A protein surface that mixes charged and nonpolar groups poses a difficult chemical problem: a binder must cover the hydrocarbon without stranding polar groups that water would otherwise satisfy. The target here, a bacterial protein containing a polymerase nucleotidyl transferase domain, presents such a surface across a helix, a strand and its N-terminal tail. The binder is a nanobody of 116 residues. None of these designs has been made or assayed, and all structures and binding effects are predictions.

Target sequence: MVTVSDEILEKLKRFLGMVSASGLHVERAILFGSYAKGSGGTWSDIDIALVSKDFTGIGFYDRKRVNPFLIKVDSRIEPHPFRSEDFTEENPFVKEILKQGIEITRDI

Starting nanobody: QVQLQESGGGLVQPGGSLRLSCAASGDDFEPKSEGWYRQSPGKQRELVATILDEGLRVHVYSVKGRFTISRENAKNAWYLQMNSLKPEDTGVYYCHAAFSTGSSSWGQGTQVTVSS

Predicted starting complex, target first:
Amino acid sequence: MVTVSDEILEKLKRFLGMVSASGLHVERAILFGSYAKGSGGTWSDIDIALVSKDFTGIGFYDRKRVNPFLIKVDSRIEPHPFRSEDFTEENPFVKEILKQGIEITRDI
Amino acid sequence: QVQLQESGGGLVQPGGSLRLSCAASGDDFEPKSEGWYRQSPGKQRELVATILDEGLRVHVYSVKGRFTISRENAKNAWYLQMNSLKPEDTGVYYCHAAFSTGSSSWGQGTQVTVSS
């Protein structure tokens, strides 16, 4: 058993690829929650933080912008959009994401 | 059948560095992802870092900035450069490859021990 399965990594790759192709520039993408800890079950959300200057900061509109892509990949994907300026450790939720998350980055 | 072989493990002091290598042999090695996992006693095998298609890399946050995964496409080999090692990095490190068939391959593991 492993903390993060190949299936989850492939789904995240596909989702982030579609988001990028839509013209939304994702600065940071971080898997967190049960799937990052290896405790995710069939009923658990796949929680992913998305950081972008292209987000409005209004969660309803920002999630709506990426929802079509998650439906095509896995409806358990739960996006957590953040504007770049809002993604700071002063926010306790962001601090927890950074503490236990799994970050996906681009080639240097 | 694909076989994976790790090398480069060992005993190192805190703050030291190691470079792990994984070499793949066998027919038609065309993975979707190549990676490194580790297992400490009493814990499940955890993801450390993975190379995905399209220039994406995945690192657990606890090793980001200290560990770097890289690949040499022409050699069917990938590496884990581990810097600033800490006692909590101690464990057995496994290389891993996943394929489009849904199958995967594991190495036998190499021990990394970080201790004074």
């Amino acid at each position: 058993m492993v903390t993060v399965s190949d299936e989850i990594l492939e789904k995240l790759k596909r989702f982030l690829g579609m988001v990028s192709a839509s013209g939304l520039h994702v600065e940071r993408a971080i898997l967190f929650g049960s799937y990052a800890k290896g405790s995710g079950g069939t009923w658990s959300d796949i929680d992913i933080a998305l950081v972008s200057k292209d987000f409005t900061g209004i969660g309803f509109y920002d999630r709506k912008r990426v929802n079509p892509f998650l439906i095509k990949v896995d409806s358990r994907i739960e996006p957590h959009p953040f504007r770049s300026e809002d993604f700071t450790e002063e926010n306790p939720f962001v601090k927890e994401i950074l503490k236990q998350g799994i970050e996906i980055t681009r080639d240097i | 059948q694909v076989q994976l072989q790790e090398s480069g493990g060992g005993l190192v002091q805190p703050g030291g560095s190691l470079r792990l290598s994984c070499a793949a042999s066998g027919d038609d090695f065309e993975p979707k992802s190549e990676g490194w996992y580790r297992q400490s006693p009493g814990k499940q095998r955890e993801l450390v870092a993975t190379i995905l298609d399209e220039g994406l890399r995945v690192h657990v946050y606890s090793v980001k900035g200290r560990f770097t995964i890289s690949r040499e496409n022409a050699k069917n080999a990938w590496y884990l450069q581990m810097n600033s090692l800490k006692p909590e990095d101690t464990g057995v490190y496994y290389c891993h490859a996943a394929f489009s068939t849904g199958s995967s391959s594991w190495g036998q593991g190499t021990q990394v021990t970080v201790s004074s």

Numbering is sequential along each chain and follows no antibody convention. In the starting model, the nanobody's framework lies along target residues M1 to V4. Its CDR2 loop and neighbouring residues pair with the target's backbone from G101 to D107, and all three CDRs reach the helix bearing D6, L9, E10 and K13. Each design is made from, and compared with, the best so far, called the parent.

## Design 1: S33L

For S33L, the prediction is that binding goes up. The serine in CDR1 only grazes target D6, whereas leucine rests against D6, L9 and E10. Its larger side chain probably helps by covering L9 and the carbon stems of the two acids. Binder L52 also gains contact with target L9 and a backbone hydrogen bond to K13, while binder V58 loses touch with L9. This design becomes the parent.

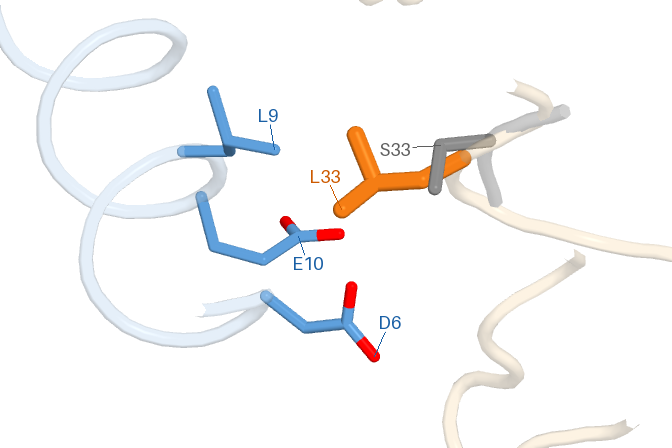
S33L beside target D6, L9 and E10, with the old side chain in gray, the new one in orange and target residues in blue. Throughout, dashed lines are the polar contacts of just the one model drawn; some don't hold up in repeat predictions, and the text doesn't count them.

## Design 2: E34M

In the E34M variant, the modelled interaction with the target is weakened. Neither glutamate nor methionine at this CDR1 position makes a steady contact with the target. A hydrogen bond from binder Q44 to the backbone of target V2 disappears, but the contacts do not explain how the mutation causes this. E34 is kept.

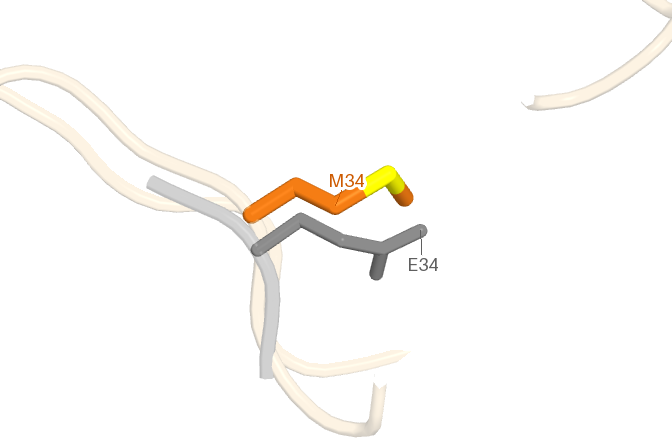
E34M, with no target residue close enough to be drawn.

## Design 3: L52Y

Mutant L52Y shows greatly diminished predicted binding. In the parent, this CDR2 leucine lies against target L9 and K13, and its backbone hydrogen-bonds to K13. The variant cannot be placed reliably on the target, so its contacts are unknown. A long, rigid ring may not fit where leucine meets the helix. L52 stays.

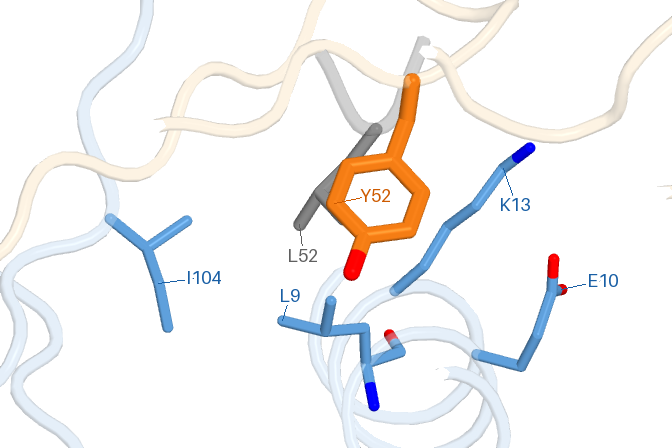
L52Y laid onto the parent's pose, near target L9, E10, K13 and I104.

## Design 4: L56R

L56R points to a possible large loss of affinity in the model. The CDR2 leucine nestles against target I104 and R106, and with arginine no dependable complex emerges. The likely cost is a nonpolar contact exchanged for a positive charge close to the target's own R106 and K13. The parent is unchanged.

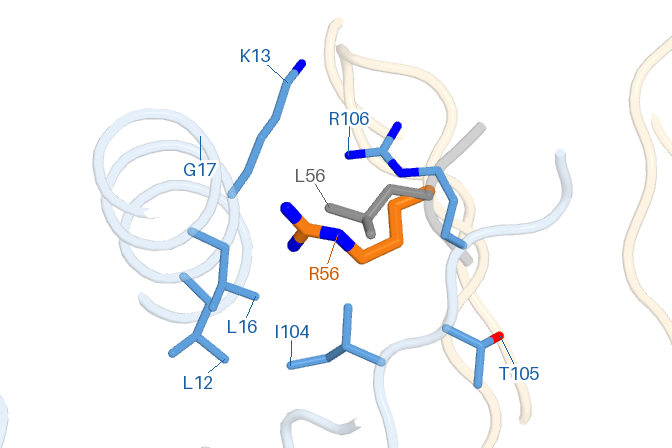
L56R laid onto the parent's pose, with target residues including K13, L16, I104 and R106.

## Design 5: L56H/A98H

The computed result for L56H/A98H is that binding falls sharply. In the parent, L56 covers target I104 and R106, and A98 in CDR3 sits against target D6. The double mutant has no trustworthy binding geometry. Histidine is more polar than leucine and much larger than alanine, so either mutation could be responsible. Neither is kept.

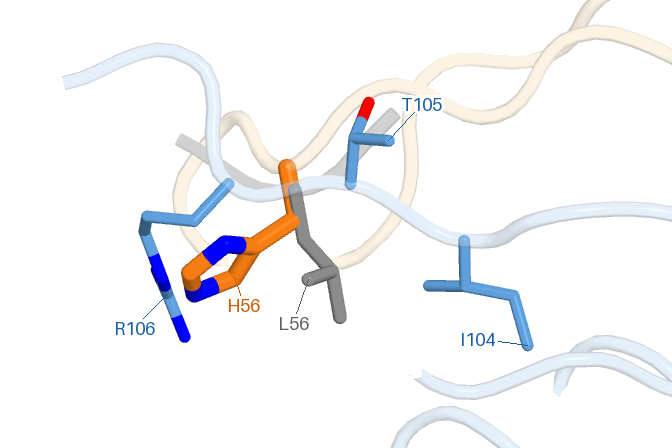
L56H laid onto the parent's pose, beside target I104, T105 and R106.

## Design 6: L33Y

In the L33Y variant, the predicted interaction is essentially preserved. Leucine spans target D6, L9 and E10, while tyrosine concentrates on E10, lying against it and forming a hydrogen bond. Binder V58 regains contact with target L9. The new interactions appear to offset the lost ones, suggesting that position 33 accepts more than one kind of large side chain. With no clear gain, leucine remains.

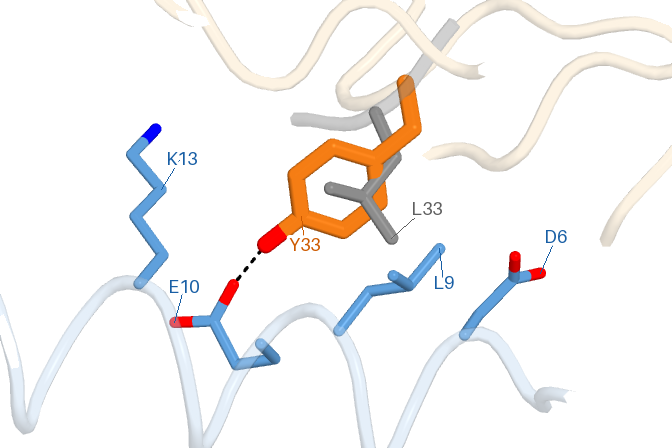
L33Y beside target D6, L9, E10 and K13.

## Design 7: G55N/R57F

Mutant G55N/R57F shows enhanced predicted binding. Both CDR2 positions keep their backbone hydrogen bonds, 55 with target D107 and 57 with target T105. Phenylalanine still lies against D107 but cannot form the arginine's salt bridge, and binder Q44 loses contact with target M1.

The contacts offer no clear reason for the gain, and neither mutation can be credited alone. The salt bridge does appear dispensable here, perhaps because exposed charges are already well satisfied by water. Both mutations pass into the new parent.

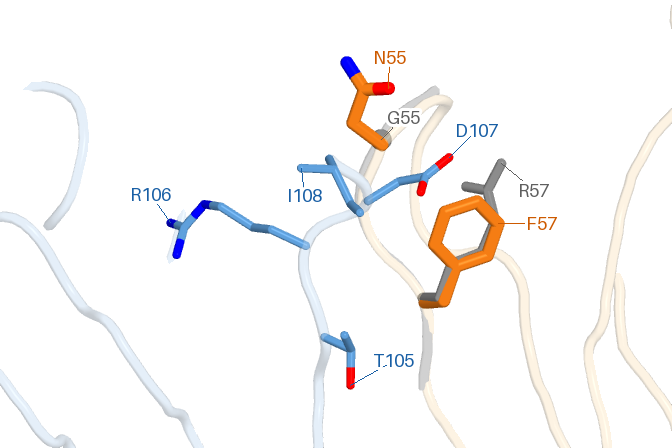
G55N/R57F alongside target T105, R106, D107 and I108.

## Design 8: K32M/L56N

For K32M/L56N, the model signals a possible steep drop in affinity. The parent's K32, in CDR1, forms a salt bridge with target E10, and its L56 contacts target I104 and R106. The variant finds no reliable placement. It removes both a charge pair and a nonpolar contact, and this design alone cannot apportion the loss. It is set aside.

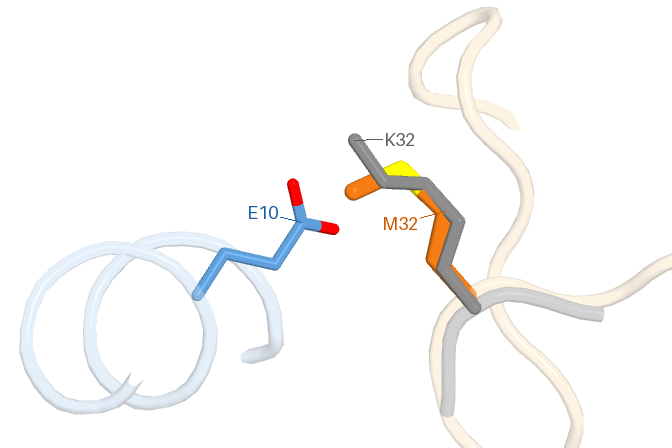
K32M from the double mutant, laid onto the parent's pose near target E10.

## Design 9: K32M

With K32M alone, predicted binding is down. Methionine still touches target E10 but has no charge to pair with it, and binder L33 also loses its E10 contact. The lysine's charge therefore seems useful in this parent, and it is kept. Because the loss is milder than in design 8, L56N probably contributes substantially to that result.

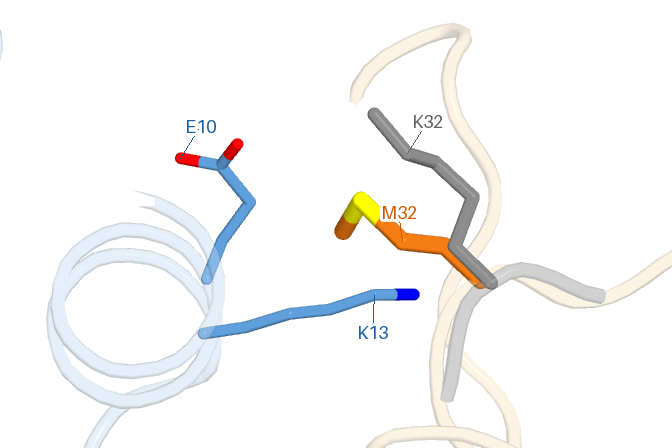
K32M near target E10 and K13.

## Design 10: T50P

In the T50P variant, the computed interaction is severely weakened. Threonine, at the start of CDR2, rests against target L9, and the proline variant yields no credible arrangement of the complex. Proline lacks a backbone NH and restricts the chain's angles, so it may distort the nanobody strand that supports CDR2. T50 is retained.

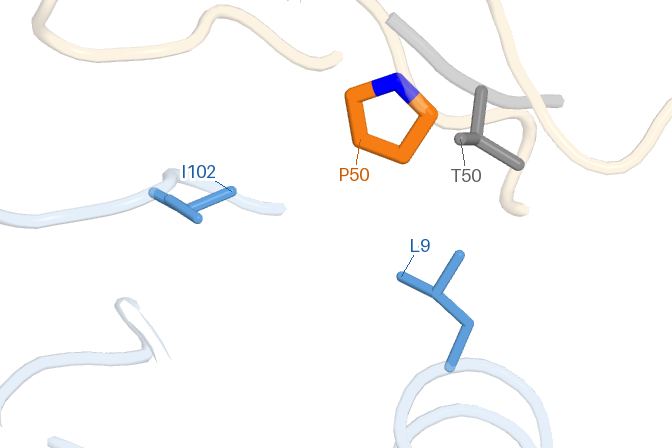
T50P laid onto the parent's pose, near target L9 and I102.

## Design 11: H96R

Mutant H96R shows diminished binding in the prediction. The CDR3 histidine touches and hydrogen-bonds to target D6, and arginine forms a salt bridge there instead. Binder Y37 and W106 gain contact with target M1, and L56 with target K13. However, binder K32 loses its salt bridge to E10, and L33 loses contact with L9 and E10. The longer side chain may secure its charge pair by displacing CDR1 from the helix. H96 stays.

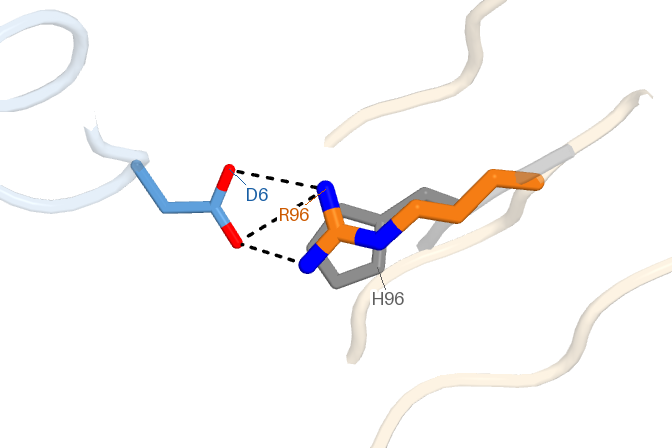
H96R beside target D6.

## Design 12: K32D/H59D

K32D/H59D carries a predicted risk of major affinity loss. In the parent, K32 pairs with target E10, and H59 in CDR2 hydrogen-bonds backbone to backbone with target E103. No well-defined complex is obtained for the variant. Each mutation puts a negative charge near a target glutamate, so repulsion is plausible, although their effects cannot be separated. Both are discarded.

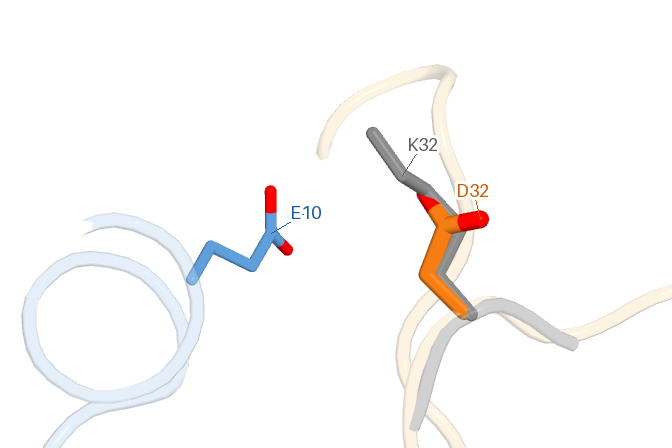
K32D from the double mutant, laid onto the parent's pose near target E10.

## Design 13: V58A

For V58A, the prediction is that binding rises sharply. The CDR2 valine presses against target I104, whereas alanine only brushes L9, I102, E103 and I104. In the framework, Q44 gains a hydrogen bond to the backbone of target K37, and R45 a backbone hydrogen bond with target M1. Binder L52 loses its side-chain contact with target K13, and Y61 its contact with K99.

Position 58 lies between residues that pair with the target strand. Removing two methyl groups there may relieve crowding and let the whole interface settle, even though the residue itself touches less. This design becomes the parent.

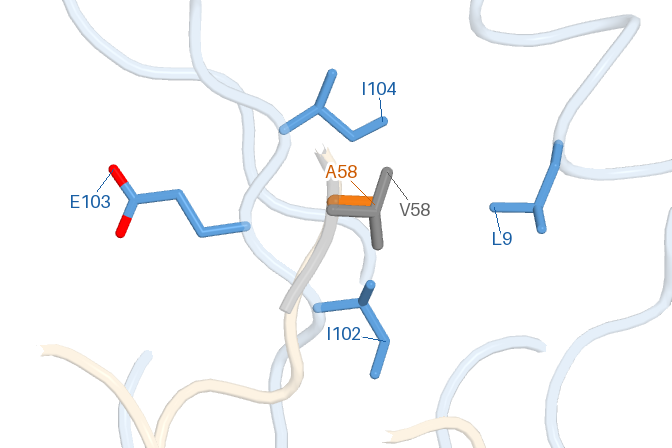
V58A among target L9, I102, E103 and I104.

## Design 14: H59R

In the H59R variant, the modelled interaction holds about steady. Arginine keeps the backbone pairing with target E103 and adds a hydrogen bond to the backbone of target D107, while binder L56 loses contact with target R106. The gain and loss may cancel, with the unchanged main-chain pairing doing most of the work at this position. H59 remains.

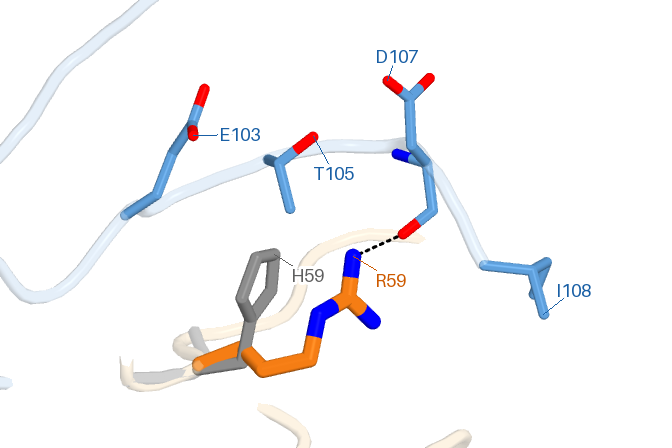
H59R near target E103, T105, D107 and I108.

## Design 15: F57Y

Mutant F57Y leaves predicted binding about the same. The backbone pairing with target T105 persists, while the ring's contact shifts from target D107 to R106 and I108. The added hydroxyl forms no steady hydrogen bond, so the two rings seem to serve equally well. F57 is kept.

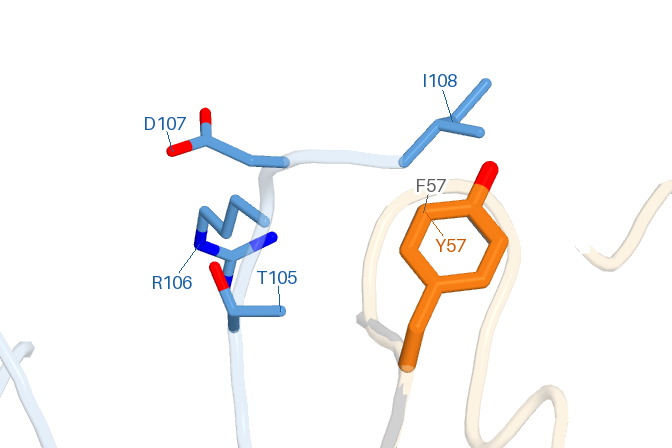
F57Y beside target T105, R106, D107 and I108.

## Design 16: L33V/L56G

For L33V/L56G, the computation indicates a possible large affinity loss. Valine at 33 keeps contact with target E10 but no longer reaches D6 or L9. Glycine at 56 merely skims target T105 and R106, where leucine covers K13, I104 and R106. Binder D53 trades its K13 contact for a salt bridge with target R106, and A58 settles against target I104. These additions apparently cannot replace the lost nonpolar coverage, although the share due to each mutation is unknown. The parent stands.

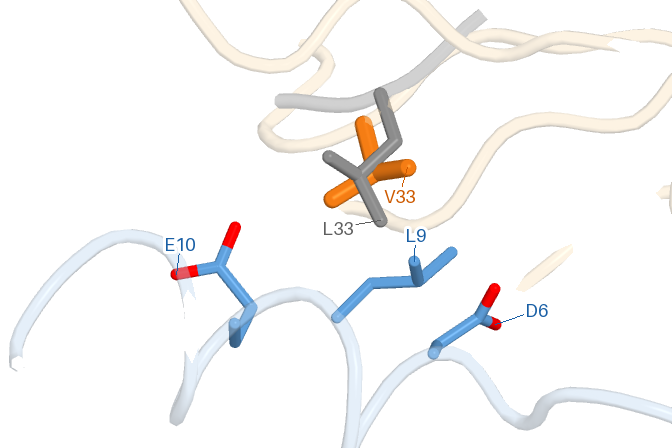
L33V from the double mutant, beside target D6, L9 and E10.

## What the target asks of a binder

The best design overall is design 13, which carries S33L/G55N/R57F/V58A. Its predicted binding is far better than that of the starting nanobody, and its interface is modelled with confidence.

Final nanobody: QVQLQESGGGLVQPGGSLRLSCAASGDDFEPKLEGWYRQSPGKQRELVATILDENLFAHVYSVKGRFTISRENAKNAWYLQMNSLKPEDTGVYYCHAAFSTGSSSWGQGTQVTVSS

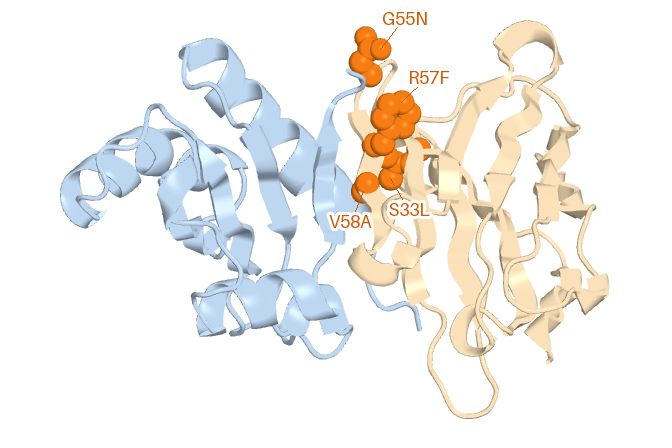
The whole final complex, with the target in pale blue, the binder in pale orange and side chains that differ from the start as orange spheres.

Along the target helix, the predictions favor a large side chain at binder position 33, either leucine or tyrosine, with T50 and L52 against target L9 and histidine at 96 facing D6. Lysine is preferred to methionine at 32, although its salt bridge to E10 is not a steady feature of the final model.

Along the target strand, they favor backbone pairing through binder positions 57, 59 and 61, with a small alanine at 58 and leucine at 56 to cover I104. Every design that replaces L56 is predicted to bind far worse, though only L56R tests the position alone. There is more freedom at 57, which takes either phenylalanine or tyrosine, and at 59, which takes histidine or arginine. Framework residues Y37, Q44 to L47 and W106 hold the target's N-terminal tail, and binder K64 pairs with target E103, but none of these is varied.

The predictions argue against proline at 50, tyrosine at 52, methionine at 34 and, less certainly, acids facing target E10 and E103. They also discourage adding a salt bridge at the expense of neighbouring contacts. Overall, they favor well-fitted nonpolar side chains around target L9 and I104, supported by unbroken backbone pairing.